# Design review: a minibinder against a prevent-host-death protein

The starting design is a 63-residue minibinder that sets two helices and a loop against a prevent-host-death protein from Campylobacterota. The target sequence may represent one domain of that protein.

Target sequence: MQTVGIRDLQTNPAVLTHWLENKEFVMITKRGKPLGVATSFEDDILKHGFLESMVLLAFERGDISLGQLSKSLQLTKTQTMKLLAIHNIPITEYPLSEDIKGIKNFLS

Starting design: MTKEERLHERKKRLAVRGVKEGVDITLAARPNLSDEEFQEAKRNVKETMASLAIEFGDPVLAN

Backbone model:
């Protein structure tokens, strides 16, 4: 991890470009205090983690369907449902009618 | 299907699944329940399904 102050970025901005091209994780500081971070879009952790987080959030919010989530992650529906279970996101691709049938049988 | 419709259906499915899980637990525990306790569980499930039918506007849940 590289650390850089705001003044250093103003005097030599090419250092940031160099570090990002080398997939370095950069912490940006002001007067020694952490302000933020920079990482490359070519960073494997960002590329996979950010996409996964964003589409899982979109699914949880109802913005996309299970099929759209599966396509975005390039996973099968079965693999996608396993990933949702790992993240404790409710799975909704089950037959509602079977649950209702079981409940009605119990009440009869 | 709209976002609102998708969320409405998901909430309904999760609520019904919760009731079904309670039914399965009750059935597994049946040998350890008195007849009165078992009938109380049935009443509670029936009342919960009636409440869900109102909440989600789906009278099939209460039939």
């Amino acid at each position: 991890m590289q650390t850089v102050g705001i003044r250093d970025l103003q005097t030599n901005p090419a250092v940031l470009t160099h570090w990002l091209e080398n997939k370095e994780f950069v912490m940006i500081t002001k007067r020694g205090k952490p302000l933020g971070v920079a990482t490359s879009f070519e960073d494997d952790i960002l590329k996979h983690g950010f996409l996964e987080s964003m589409v899982l959030l979109a699914f949880e919010r109802g913005d996309i369907s299970l099929g759209q989530l599966s396509k975005s992650l390039q996973l099968t529906k079965t693999q996608t449902m396993k990933l949702l279970a790992i993240h404790n996101i409710p799975i909704t691709e089950y037959p509602l009618s079977e649950d209702i049938k079981g409940i009605k049988n119990f009440l009869s | 299907m709209t976002k609102e419709e998708r969320l409405h259906e998901r909430k309904k499915r999760l609520a019904v699944r919760g009731v079904k899980e309670g039914v399965d637990i009750t059935l597994a525990a049946r040998p350890n329940l008195s007849d009165e306790e078992f009938q109380e569980a049935k009443r509670n499930v029936k009342e919960t399904m009636a409440s869900l039918a109102i909440e989600f506007g789906d009278p099939v849940l209460a039939n």

All structures and binding outcomes here are computational estimates, and none has been measured.

Early in binder helix 1, K3 forms a salt bridge with target D63, while R6, R10 and R13 hydrogen-bond to the target backbone. Farther along, binder R17 pairs with target D99. The end of helix 1 joins helix 2 in a largely hydrophobic contact with target I103, F106 and L107, and the binder's closing loop reaches target I100 and K104. Each design below is made from the running best and compared with it.

## 1. V23->I

With V23->I, the design ranks about the same as the start. Binder V23, in helix 1, touches target F106, and the larger isoleucine also reaches target I103. Meanwhile, binder K20 loses contact with target G102. The gain and loss may offset each other, and the starting design remains the running best.

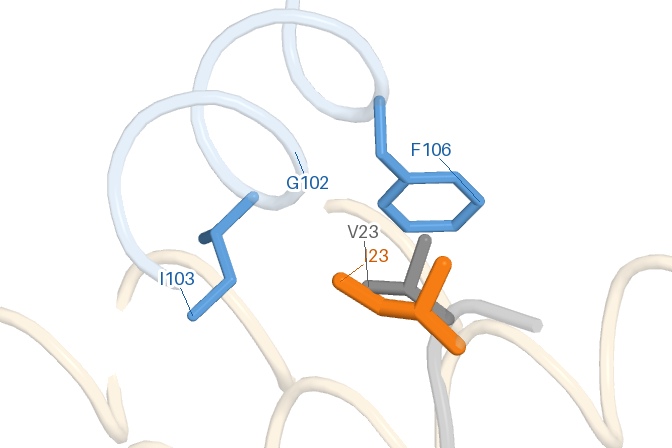
V23->I is shown with the old side chain in gray, the new one in orange, and target G102, I103 and F106 in blue. Dashes in these pictures mark polar contacts in a single prediction; some don't hold up in repeat predictions, and the text doesn't count them.

## 2. R13->K

The modelled interface improves with R13->K. Lysine keeps the positive charge at this helix 1 position, the hydrogen bonds to the backbone of target T92 and Y94, and the contacts with target Y94 and L96. It also rests against T92, which suggests that its slimmer tip fits this stretch more closely. Elsewhere, binder L7 gains contact with target R61, and binder R10 loses its hydrogen bond to target I64. K13 is carried forward.

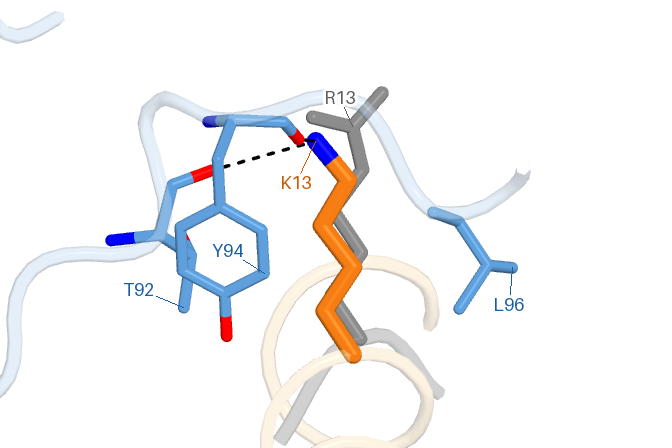
R13->K is shown beside target T92, Y94 and L96.

## 3. R6->E

The design carrying R6->E ranks worse. Binder R6, early in helix 1, lies against target G62 and hydrogen-bonds to its backbone, whereas glutamate finds no lasting partner. The salt bridge from binder K3 to target D63 also disappears, as does the contact of binder K12 with target L96. Glutamate's side chain cannot donate a hydrogen bond to a carbonyl and may be repelled by D63, either of which could explain the result. R6 stays.

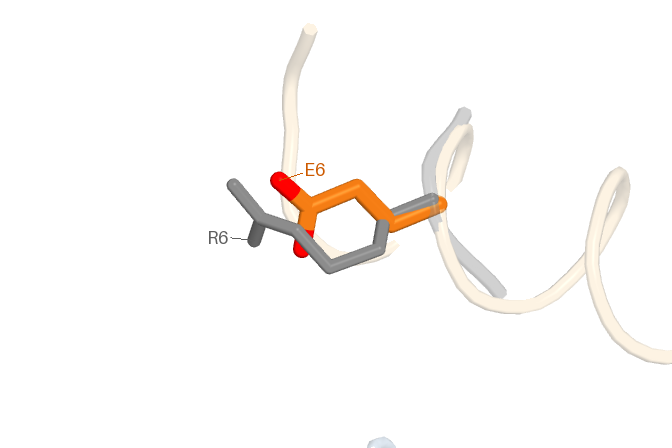
R6->E is shown with the old binder laid onto the new pose and no target residue close enough to draw.

## 4. R10->L/R17->H/K20->E

Under R10->L/R17->H/K20->E, the modelled interface deteriorates sharply. In the running best, binder R10 hydrogen-bonds to the backbone of target F59, binder R17 forms a salt bridge with target D99, and binder K20 lies against that same aspartate. The variant cannot be placed reliably, so its contacts are unknown. Removing positive charge from helix 1 and putting an acid near D99 is a plausible cause, but no single substitution can be blamed. None is kept.

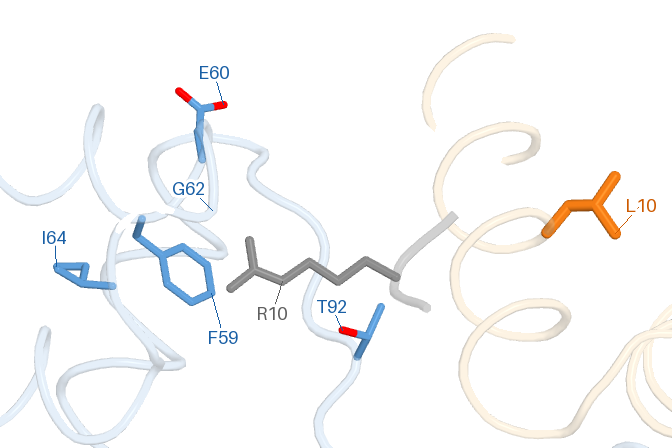
R10->L is shown with the variant laid onto the earlier design's pose, near target F59, E60, G62, I64 and T92.

## 5. R6->A/K12->V/K13->V

R6->A/K12->V/K13->V ranks far worse than the running best. Before the change, binder R6 hydrogen-bonds to the backbone of target G62, binder K13 does so with target T92 and Y94, and binder K12 touches target L96. Afterward, the prediction settles on no trustworthy arrangement. Alanine and valine are short and lack side-chain donors, so helix 1 probably loses its polar anchors, although the individual effects cannot be separated. The set is dropped.

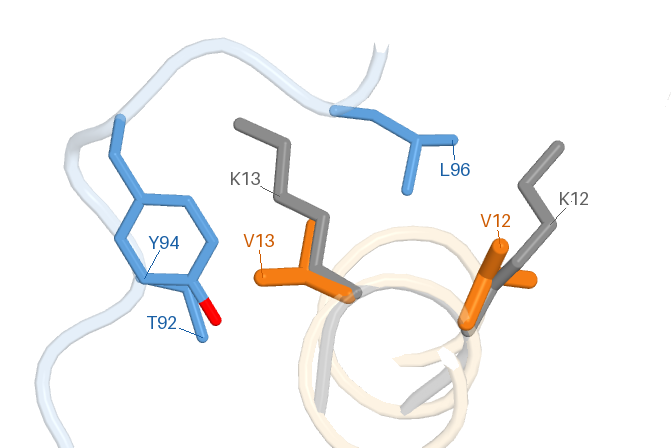
K12->V/K13->V is shown with the variant laid onto the earlier design's pose, near target T92, Y94 and L96.

## 6. L14->W

The substitution L14->W makes the design rank worse. Leucine, in the middle of helix 1, contacts target P90 and T92, while tryptophan retains only P90. Neighboring binder K13 loses its hydrogen bond to target T92 and the one from its own backbone to target Y94, and binder L7 parts from target R61. Binder V16 gains contact with target D99, but the bulky ring seems to disturb more than it adds. L14 is retained.

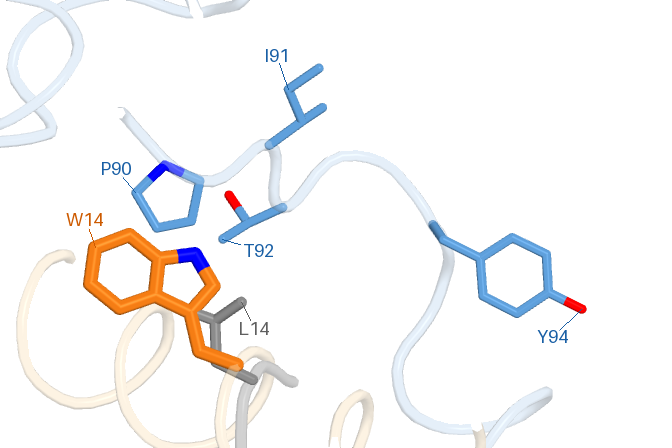
L14->W is shown with target P90, I91, T92 and Y94.

## 7. L7->T

The modelled interface deteriorates with L7->T. Leucine reaches from helix 1 to target R61 and G62, which the shorter threonine only grazes. Binder K13 also stops resting against target Y94 and loses its hydrogen bond to that residue's backbone. In this pose, leucine's reach may help steady the helix, and the running best is unchanged.

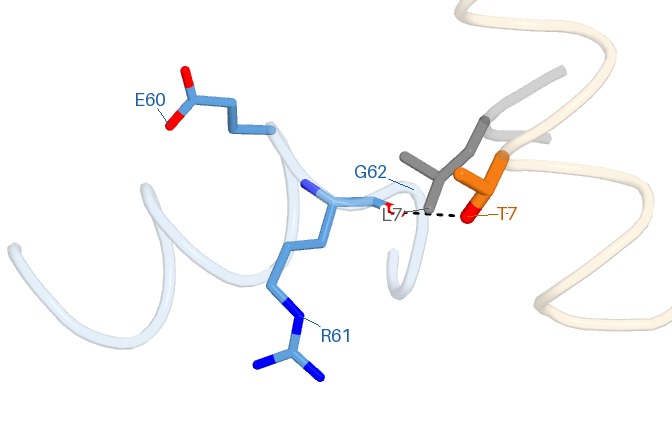
L7->T is shown next to target E60, R61 and G62.

## 8. R10->K

With R10->K, the design ranks worse. Lysine preserves the hydrogen bond from helix 1 to the backbone of target F59, adds one to target E60, and still touches target T92. It no longer lies against F59, however, and binder L7 loses target R61 while binder V16 gains target D99. The lost packing may outweigh these gains, and keeping the positive charge is evidently not enough. The substitution is set aside.

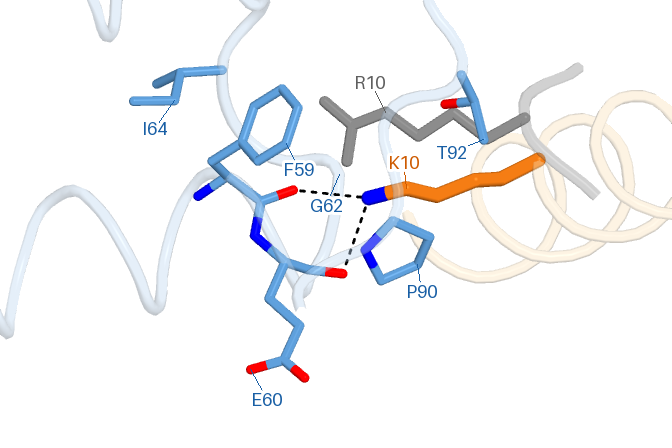
R10->K is shown among target F59, E60, G62, I64, P90 and T92.

## 9. R10->N

R10->N ranks better and becomes the running best. The pose shifts: where arginine engages target F59 and T92, asparagine hydrogen-bonds to the backbone of target I89 and I91 and sits against I91. Its short amide can both donate and accept hydrogen bonds, which probably suits the exposed backbone of this loop better than a long arginine or lysine does.

Other contacts along helix 1 move as well. Binder K3 gives up its salt bridge with target D63, and binder R6 loses its hydrogen bond to target G62 while gaining contact with target P90. Binder K13 now touches target I91 and bonds to its backbone. N10 is carried forward with the shifted pose.

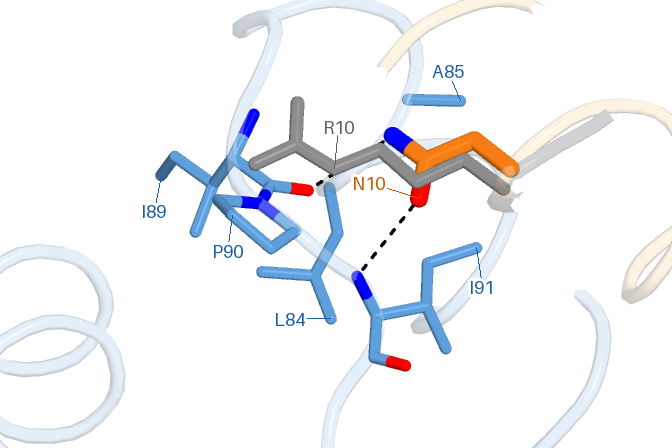
R10->N is shown with the old binder laid onto the new pose, beside target L84, A85, I89, P90 and I91.

## 10. T26->Y

T26->Y leaves the ranking essentially unchanged. Threonine and tyrosine, late in helix 1, both contact only target F106. The aromatic ring finds no additional partner, which may be why its size brings no benefit. T26 stays.

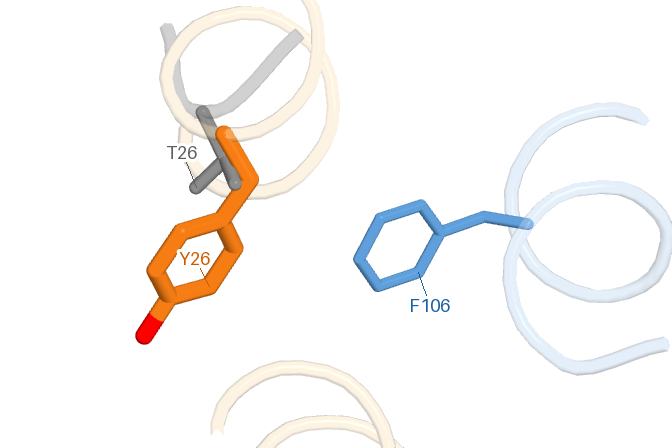
T26->Y is shown with target F106.

## 11. K20->R

The design with K20->R ranks about level with the running best. Arginine keeps lysine's contacts from helix 1 to target D99, G102 and I103, and adds a salt bridge with D99 and a hydrogen bond to the backbone of target E98. Binder L7 also gains contact with target N88. These contacts do not explain the flat result, and K20 is retained.

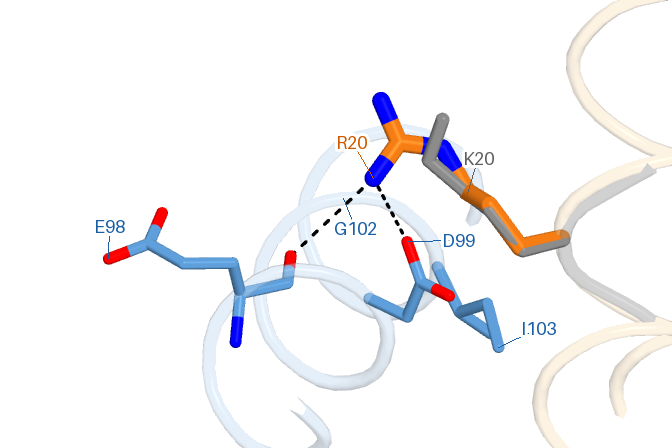
K20->R is shown near target E98, D99, G102 and I103.

## 12. L27->F

After L27->F, the modelled interface holds steady. Phenylalanine meets target F106 from the far end of helix 1, just as leucine does. The aliphatic side chain appears to supply enough hydrophobic surface already, and the substitution is not carried forward.

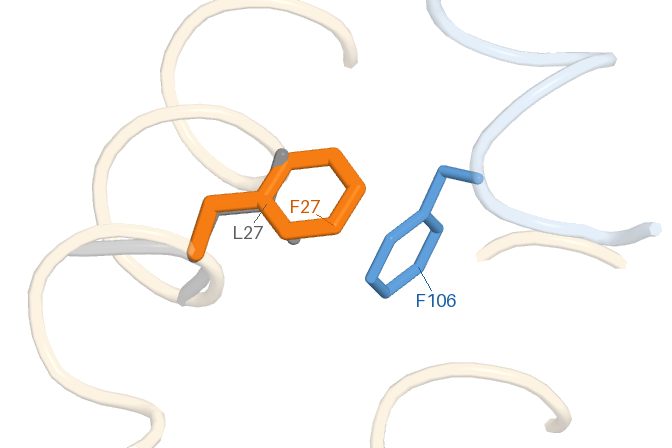
L27->F is shown beside target F106.

## 13. R17->W

R17->W ranks far worse. In the running best, this helix 1 arginine lies against target M81 and Y94 and forms a salt bridge with target D99, though it is also near the like charge of target K77. Tryptophan merely brushes D99, and a new contact between binder K13 and target L96 does not compensate. The site seems to favor a flexible chain with a polar, charged tip over a rigid ring. R17 stays.

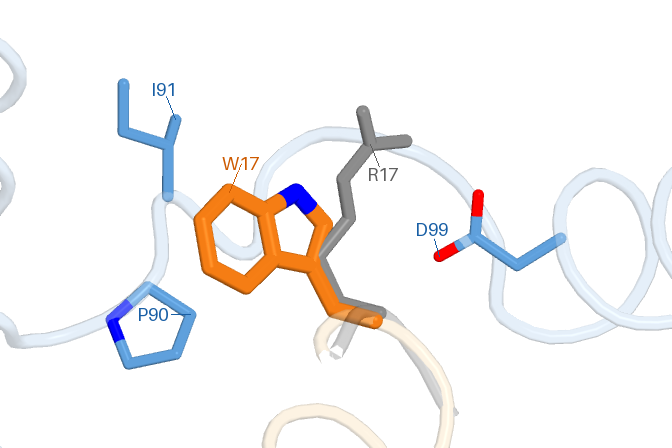
R17->W is shown with the old binder laid onto the new pose, along with target P90, I91 and D99.

## 14. N10->F/R17->I/N63->W

The modelled interface deteriorates greatly with N10->F/R17->I/N63->W. Binder F10 spreads over target M81, L84, A85, I89, P90 and I91 but lacks asparagine's hydrogen bonds to the loop. Binder I17 touches target M81, Y94 and L96 without the salt bridge to D99. At the binder's tail, W63 contacts target K104 and L107 in place of a backbone hydrogen bond to K104.

Binder K13 also loses its hold on target I91 and its packing with Y94, while gaining L96. Broader hydrophobic contact apparently fails to replace the polar interactions, though the share of each substitution is unknown. All are discarded.

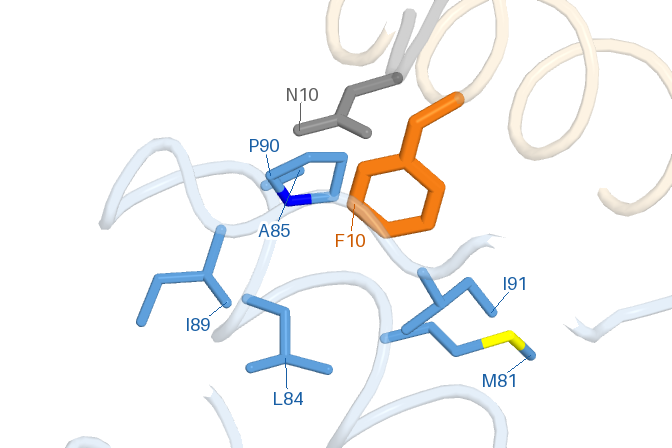
N10->F is shown among target M81, L84, A85, I89, P90 and I91.

## 15. L7->E

With L7->E, the design ranks better and takes over as the running best. In the shifted pose, leucine and glutamate alike only skim target N88, so the contacts do not explain the gain. This helix 1 position may now be exposed enough to favor a charged residue. The earlier L7->T belongs to a different setting, in which leucine rests against target R61 and G62.

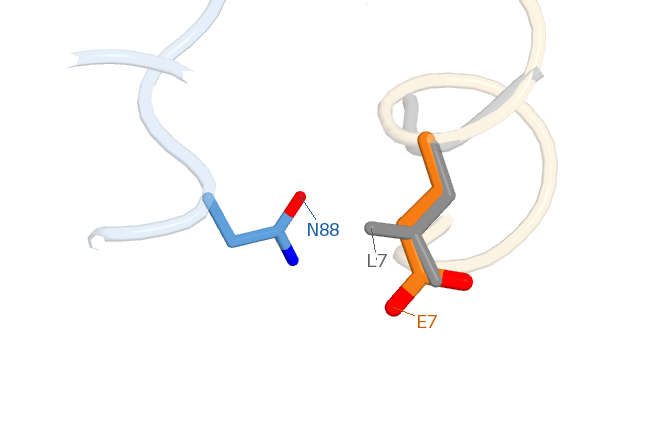
L7->E is shown next to target N88.

## 16. L14->V/V23->M/A41->P

L14->V/V23->M/A41->P improves the modelled interface, and the whole set is kept. In helix 1, V14 maintains leucine's contacts with target M81 and K82, while the longer, flexible M23 extends from target F106 to G102 and I103. In helix 2, A41 has only a glancing contact with target F106, and P41 has no consistent partner.

Binder K20 loses target G102 and I103, and binder K42 trades a hydrogen bond to target S108 for contact with L107. Methionine may cover the target helix better, but the gain cannot be assigned to any one substitution.

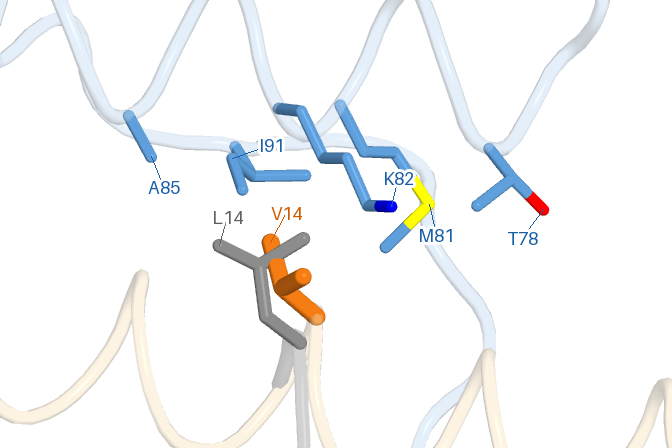
L14->V is shown with target T78, M81, K82, A85 and I91.

## The final design and what the target favors

The overall best design carries L7->E/R10->N/R13->K/L14->V/V23->M/A41->P. It ranks far better than the start, and its interface is predicted with confidence.

Final design: MTKEEREHENKKKVAVRGVKEGMDITLAARPNLSDEEFQEPKRNVKETMASLAIEFGDPVLAN

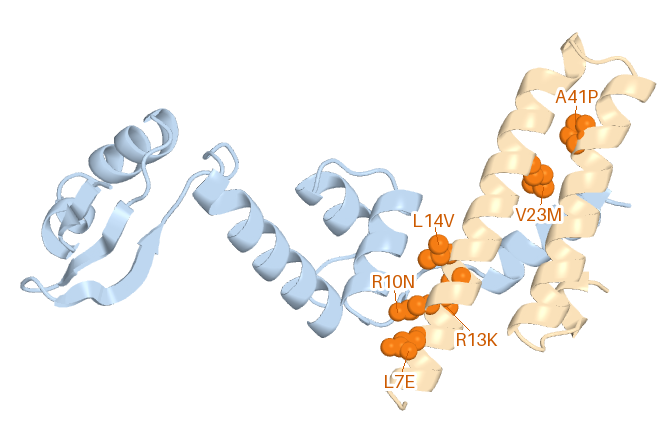
The whole final complex is shown with the target in pale blue, the binder in pale orange, and the side chains that differ from the start as orange spheres.

The predictions favor polar side chains that hydrogen-bond to the target's loop backbone from N88 to I91. Binder R6, N10 and K13 do this work. Asparagine at position 10 and lysine at position 13 each rank better than arginine as single substitutions, whereas glutamate at position 6 ranks worse in the earlier pose.

In the middle of helix 1, the predictions favor a modest aliphatic residue at position 14, against target M81 and K82, and arginine at position 17. In the final model, binder R17 touches target M81 and Y94 and, like binder E21, hydrogen-bonds to target T78. It no longer pairs with target D99, so its value probably goes beyond that salt bridge. Glutamate is favored at the peripheral position 7, for reasons that remain unclear.

Target I103, F106 and L107 are covered by binder V19, M23, T26, L27, F38, V45 and M49, together with K42 and K46. Binder V60 and L61 add contacts with target K104 and I100, respectively. This mostly hydrophobic surface is present in both the starting and final models, and aromatic residues at position 26 or 27 bring no predicted benefit.

The predictions disfavor tryptophan at position 17 and, in the earlier pose, at position 14. They also strongly disfavor the combinations that replace several of helix 1's hydrogen-bonding or positively charged side chains at once, even where the replacements touch more of the target.